The target is a hemerythrin-like metal-binding protein from Chlorobiales (possibly one domain of it): MGFALTPWSSDFENGIIWQDLQHRELVQAVHKLYGAIASKQDDSVIQSIIEFLHDYTKNHFDMEERYMEETHYPELLSHVERHKEFIDMLENFEAERVQSKYMANLSLCYDLNEWTLKHIRTYDRQLAIFLQNERGLAF

The starting nanobody, numbered sequentially along the chain: QVQLQESGGGLVQAGGSLRLSCAASGSISNMPFLTWYRQAPGKQREWVATMFYAGFTEYASSVEGRFTLSRDNAKNTVYLQMNSLKPEDTAVYYCNLIDQGREYWGQGTQVTVSS

Here is the predicted structure of the unmutated complex.
Amino acid sequence: MGFALTPWSSDFENGIIWQDLQHRELVQAVHKLYGAIASKQDDSVIQSIIEFLHDYTKNHFDMEERYMEETHYPELLSHVERHKEFIDMLENFEAERVQSKYMANLSLCYDLNEWTLKHIRTYDRQLAIFLQNERGLAF
Amino acid sequence: QVQLQESGGGLVQAGGSLRLSCAASGSISNMPFLTWYRQAPGKQREWVATMFYAGFTEYASSVEGRFTLSRDNAKNTVYLQMNSLKPEDTAVYYCNLIDQGREYWGQGTQVTVSS
């Protein structure tokens, strides 16, 4: 079955150290969620990972959005819309997971991982290039 | 601003252990990452280990299984427990903190492992 999660690799690094580290940790947390569901761990364990993901992504997105605001990033509004998409996916997963089938929950974790990696390689890469050109930010 | 203070270095015989500390003072704001590097005389600085914000850890292959990171949040301190030390572990060890896109370095602490 094609539910193997795409792993983190250096291809996803955008050249801003704090962003790359946060992205790597976010992907690790999504993989941890998948593993907890796949091994049928207790609901309390799964819920704690979901709560971590909520807090982590909020802080990560807030930091990126603050940089976008401070630098007057031209694509700010569309990038914020992408962040809202992830938050909506996570909230829907949390609200429905107890009622959902095991394989449906695994499929949703796969979707979270794929969305995350695509966002990193597209929208966050564009942001990283912009920030590196703005004010001579070191990489 | 954040200041970093390493401690715990010294002279130890091969096979021995040391615990390095990196204490952070000042305001650490959001999602800090702490990394240990080392630099032996005449060599480039090399990565040793990273403590991620959530507590995940990663180690260089040369130290994996021998070195362990831990954290005391009450003291804003990260520890590097170094076991089974070898002469090639001899170096100045530096801690590095990344917080809110800013990078901070400590002064370094000398570790010397005698054969």

Nothing here was measured; every structure and every effect on binding is a prediction.

The first candidate, Y53W in CDR2, was predicted to lose ground in forming the complex. The binder's Y53 had rested against target Y56 while its backbone hydrogen-bonded to target E25. Tryptophan offers a larger aromatic face, but this variant had no reliable docked structure, so the contacts could not explain the loss.

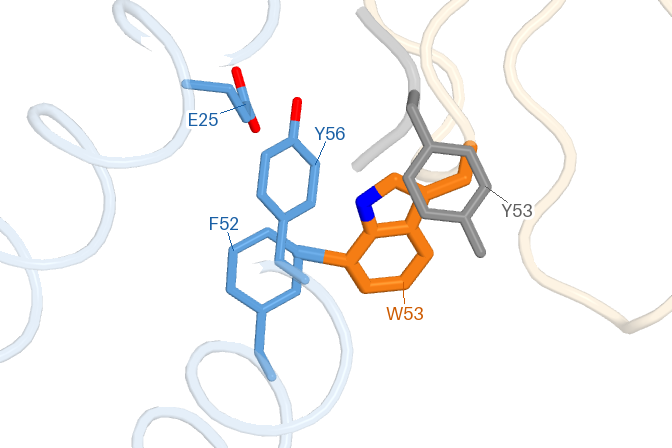
Y53W beside target E25, F52 and Y56, with the old side chain in gray, the new one in orange and target residues in blue. Each close-up shows one of several predicted models, with close polar atoms joined by dashes; the text counts only contacts that most of the models share.

Predicted binding with M31P in CDR1 worsened. The methionine had reached across target Q22, Y56, N59 and H60. Proline is shorter and restricts the backbone, which this version of the binder may not have accommodated, though its placement was too uncertain to tell.

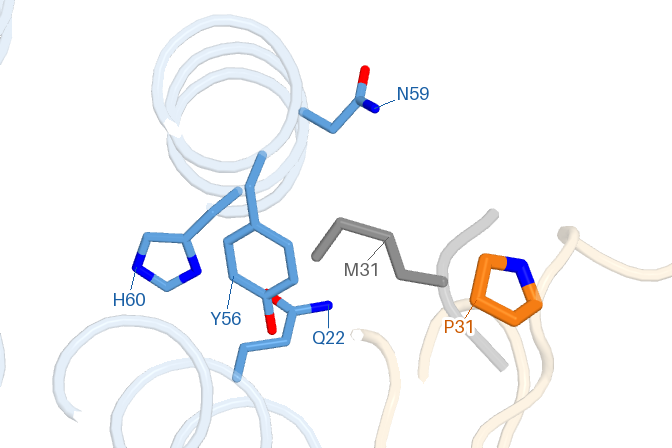
M31P overlaid on the earlier pose, near target Q22, Y56, N59 and H60.

F52V+F56L+E58Q+Q100Y, compared with the baseline (still the starting design), produced looser modelled binding and no dependable pose. It removed the CDR2 rings that lay along target L21 to K32, neutralized the glutamate paired with target R24, and put a bulky ring in CDR3. Any of these could have contributed.

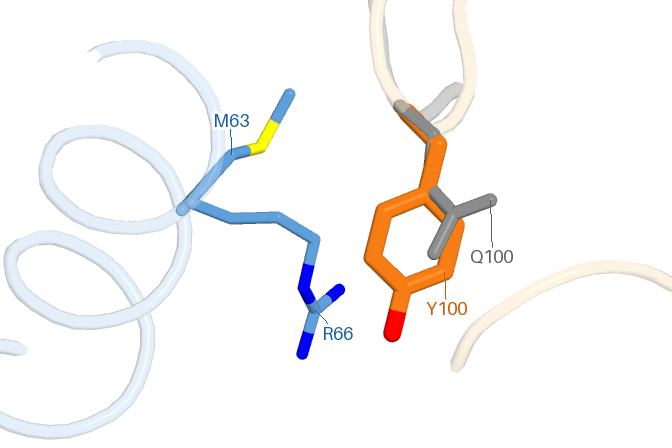
Q100Y overlaid on the earlier pose, near target M63 and R66.

For the Q100E variant, the interface was predicted to bind better. The glutamine in CDR3 had made a backbone hydrogen bond to target Y67. Glutamate instead lay against target M63 and formed a salt bridge with target R66, and the backbone of binder G55 picked up a hydrogen bond to target E25. The two side chains are nearly the same size, so placing a negative charge by the arginine was the likely benefit. This became the baseline.

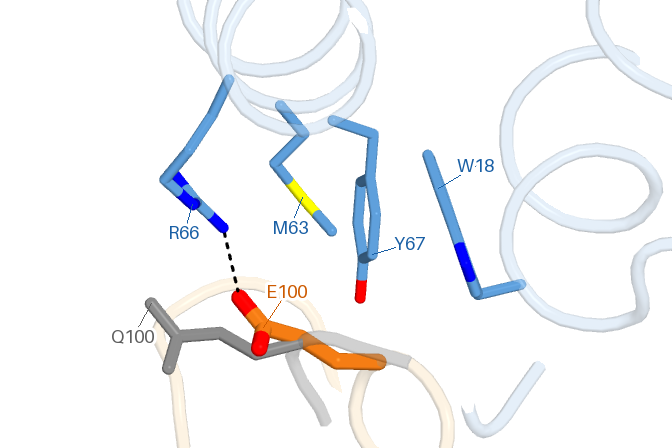
Q100E among target W18, M63, R66 and Y67.

In the model, F33R+F52Y+E100R+G101A appeared to leave the binder far worse at binding, without a convincing docked arrangement. E100R put a positive charge where the partner of target R66 had been, and F33R put another where a ring had covered target L21 and Q22. Both looked chemically unfavorable, but the four swaps could not be separated.

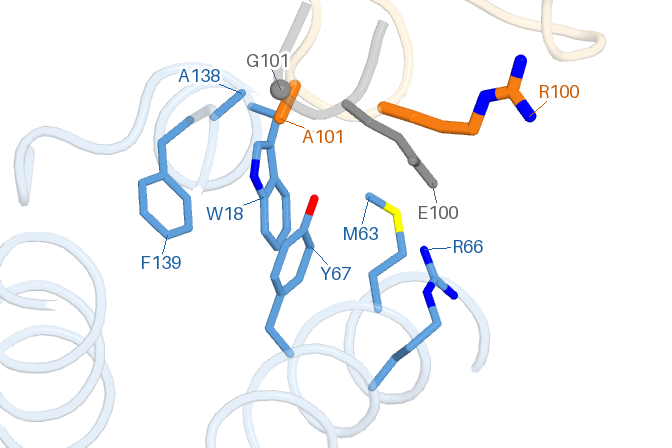
E100R and G101A overlaid on the earlier pose, near target W18, M63, R66 and Y67.

F33L+I98L brought a large predicted loss in complex formation. Binder F33 had sat on target L21 and Q22, and binder I98 in CDR3 on target I17, W18 and L21. The swaps kept both positions hydrophobic, yet the model could not place the binder with confidence. This suggested that shape mattered on this nonpolar patch, at one position or both.

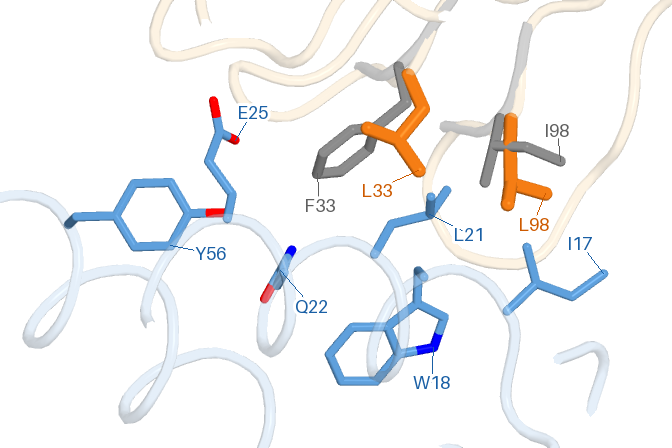
I98L and F33L overlaid on the earlier pose, near target I17, W18, L21 and Q22.

With M31P+F52Y, computed binding improved. P31 only grazed target Q22 and Y56, where methionine had made fuller contact. Y52 kept the phenylalanine's contacts with target R24 and E25 and also reached L21. Nearby, binder F56 shifted from target E25 toward R24, A54 stopped packing against E25, and G55 lost its hydrogen bond. Since M31P alone had hurt the starting design, its effect apparently depended on context, perhaps on the tyrosine. Both swaps were carried forward.

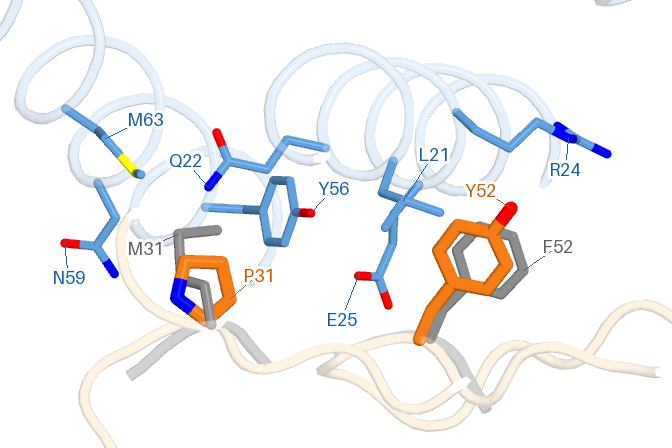
F52Y and M31P with target L21, Q22, R24, E25 and Y56.

Against that baseline, F33W gave much looser predicted binding. Tryptophan preserved the aromatic character of the residue covering target L21 and Q22, but no trustworthy pose emerged. The larger ring may simply not have fitted.

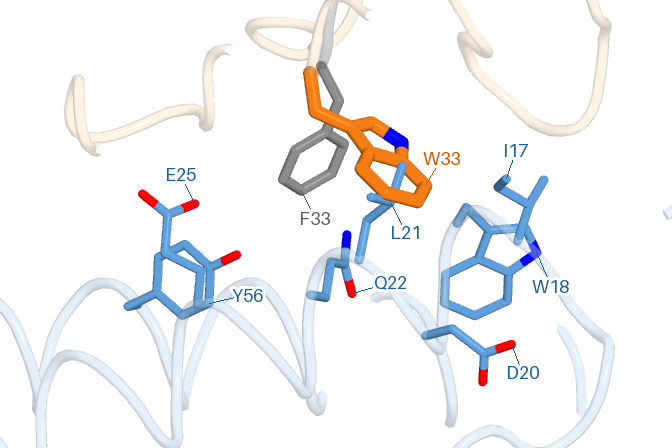
F33W overlaid on the earlier pose, near target W18, L21, Q22 and E25.

The A54G interface bound better in the model. Losing the methyl group removed a contact with target F52, while the backbone hydrogen bond to target E25 remained. No new contact accounted for the gain. Glycine allows backbone angles that alanine disfavors, so it may have eased the CDR2 turn around E25. The swap joined the baseline.

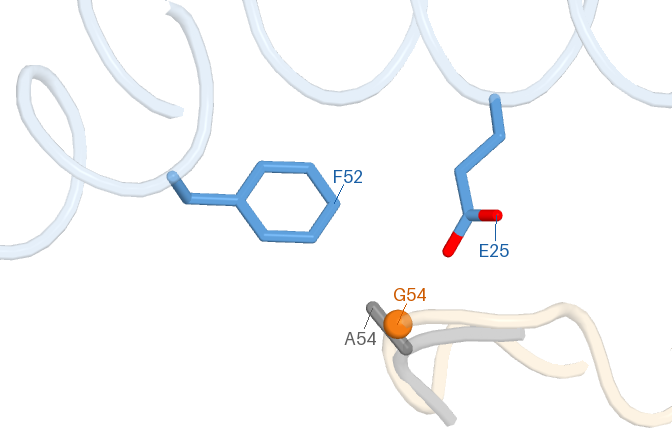
A54G next to target E25 and F52.

Reverting with Y52F appeared to make the binder far worse at binding in the model, and its docking became uncertain. The tyrosine had lain across target L21, R24 and E25, and only its hydroxyl was removed. That group seemed important in this background, perhaps because it suited the charged surroundings, although no specific hydrogen bond explained it. The earlier designs had managed with phenylalanine, but they also had methionine at 31.

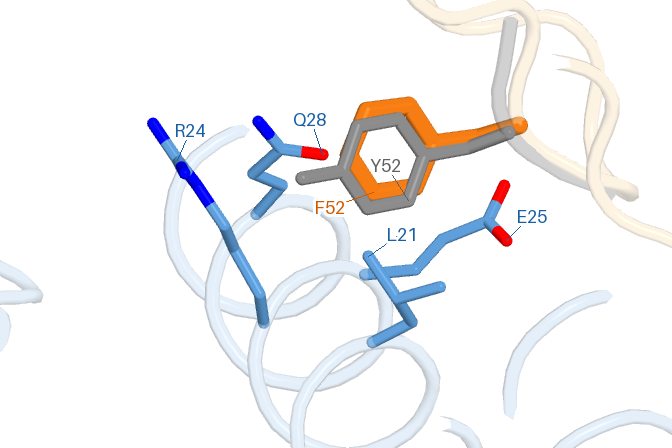
Y52F beside target L21, R24, E25 and Q28.

The predicted consequence of Y53W+G101I was a loss. W53 kept the tyrosine's contact with target Y56 and its backbone bond to E25. In CDR3, G101 had only brushed target W18, M63 and Y67, whereas isoleucine reached target A138. Binder E100 added contacts with target M63 and Y67 and G55 regained its bond to E25, while I98 came away from target W18. These mostly favorable-looking changes did not explain the result.

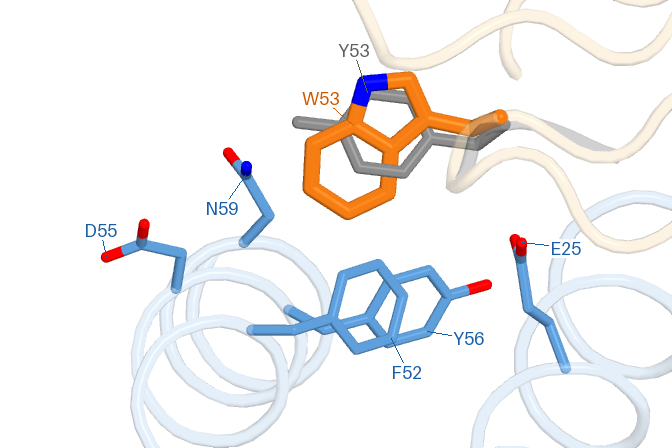
Y53W with target E25, F52, D55, Y56 and N59.

Modelled binding with F33L alone worsened. The binder docked differently, with L33 against target Q126 and I129 instead of L21 and Q22. A branched aliphatic side chain apparently could not stand in for the flat ring at the original site.

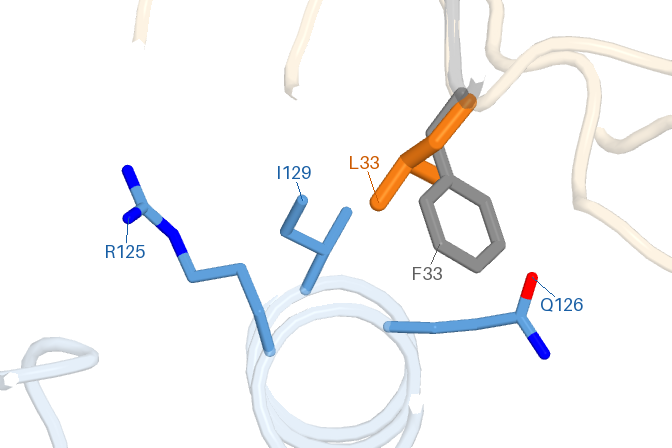
F33L near target R125, Q126 and I129, with the old binder overlaid on the new pose.

F33M produced far looser predicted binding than the baseline. Again the pose changed, and residue 33 ended up on target Q126 and I129. With leucine, methionine and tryptophan each failing as single swaps, the site seemed to need phenylalanine's particular size and shape.

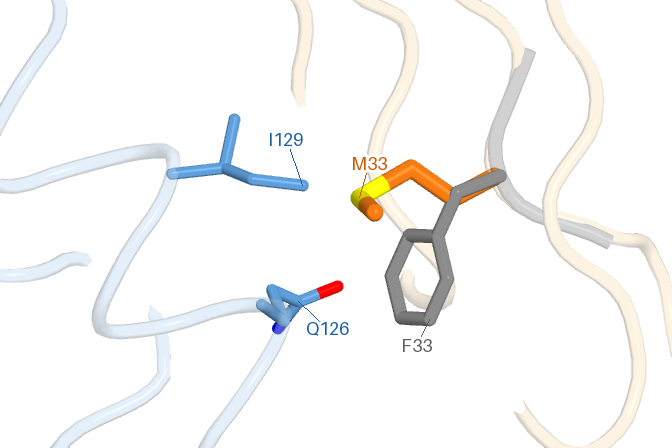
F33M near target Q126 and I129, with the old binder overlaid on the new pose.

For F33S+Y52G+Y53L+G54E, the interface was expected to bind far worse, and no credible complex was found. The swaps stripped out the aromatic side chains covering target L21, Q22, R24, E25 and Y56. They also set a negative charge beside target E25, where repulsion was plausible. The individual costs remained unknown.

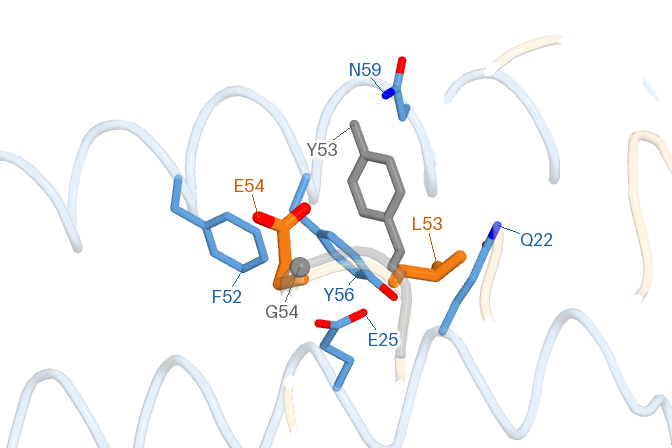
Y53L and G54E overlaid on the earlier pose, near target Q22, E25, F52, Y56 and N59.

In the model, N30G+Y53W+G101I+R102L left the binder better at binding, and all four swaps were kept. W53 retained its backbone bond to target E25 and spread from target Y56 onto N59, which binder N30 had only skimmed. I101 met target A138. Binder P31 settled against target M63, and the backbones of G55 and F56 gained hydrogen bonds to target E25, though I98 lost target W18.

Y53W+G101I had lost against this same baseline, so adding N30G+R102L made the difference, even though neither G30 nor L102 touched the target consistently. They may have acted indirectly, by letting the loops settle or by removing a positive charge from CDR3. Their separate effects were not tested.

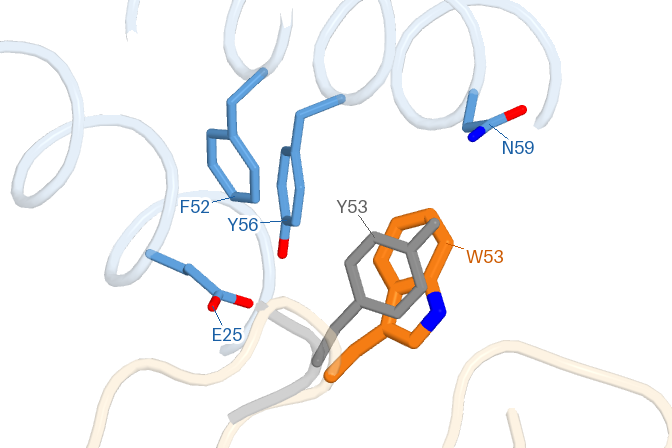
Y53W against target E25, F52, Y56 and N59.

That candidate was the best overall, with a confidently modelled interface and far better predicted binding than the start. It carried N30G+M31P+F52Y+Y53W+A54G+Q100E+G101I+R102L: QVQLQESGGGLVQAGGSLRLSCAASGSISGPPFLTWYRQAPGKQREWVATMYWGGFTEYASSVEGRFTLSRDNAKNTVYLQMNSLKPEDTAVYYCNLIDEILEYWGQGTQVTVSS

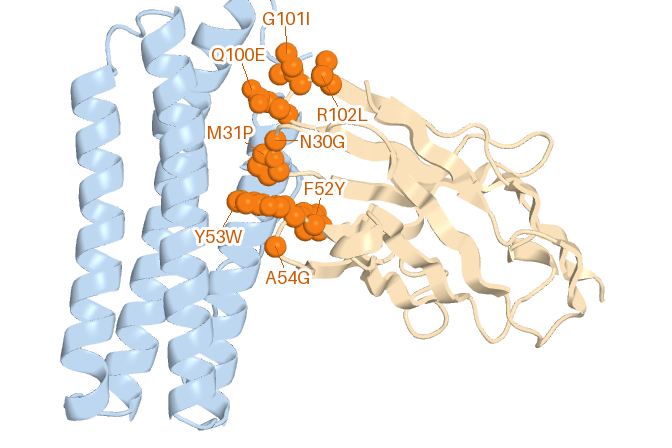
The whole final complex, with the target in pale blue, the binder in pale orange and the side chains that differ from the start as orange spheres.

The predictions favored a binder that covered the target's I17, L21 and Q22 patch with closely fitting nonpolar side chains: phenylalanine specifically at 33, with isoleucine at 98 beside it. In CDR2 they favored tyrosine at 52, especially alongside P31, and glycine at 54, in a loop whose backbone from 53 to 56 hydrogen-bonded to target E25. Aromatic rings at 53 and 56 flanked that loop. Acidic residues matched the target's arginines, with binder E100 at R66 and binder E58 at R24, although only E100 was tested by itself. W53 and I101 paid off only in combination with G30 and L102.

The predictions argued against resizing F33 or removing the Y52 hydroxyl in the later designs. Less certainly, because these swaps came in groups, they also disfavored stripping the CDR2 aromatics, placing a positive charge by target R66, or placing a negative one by target E25.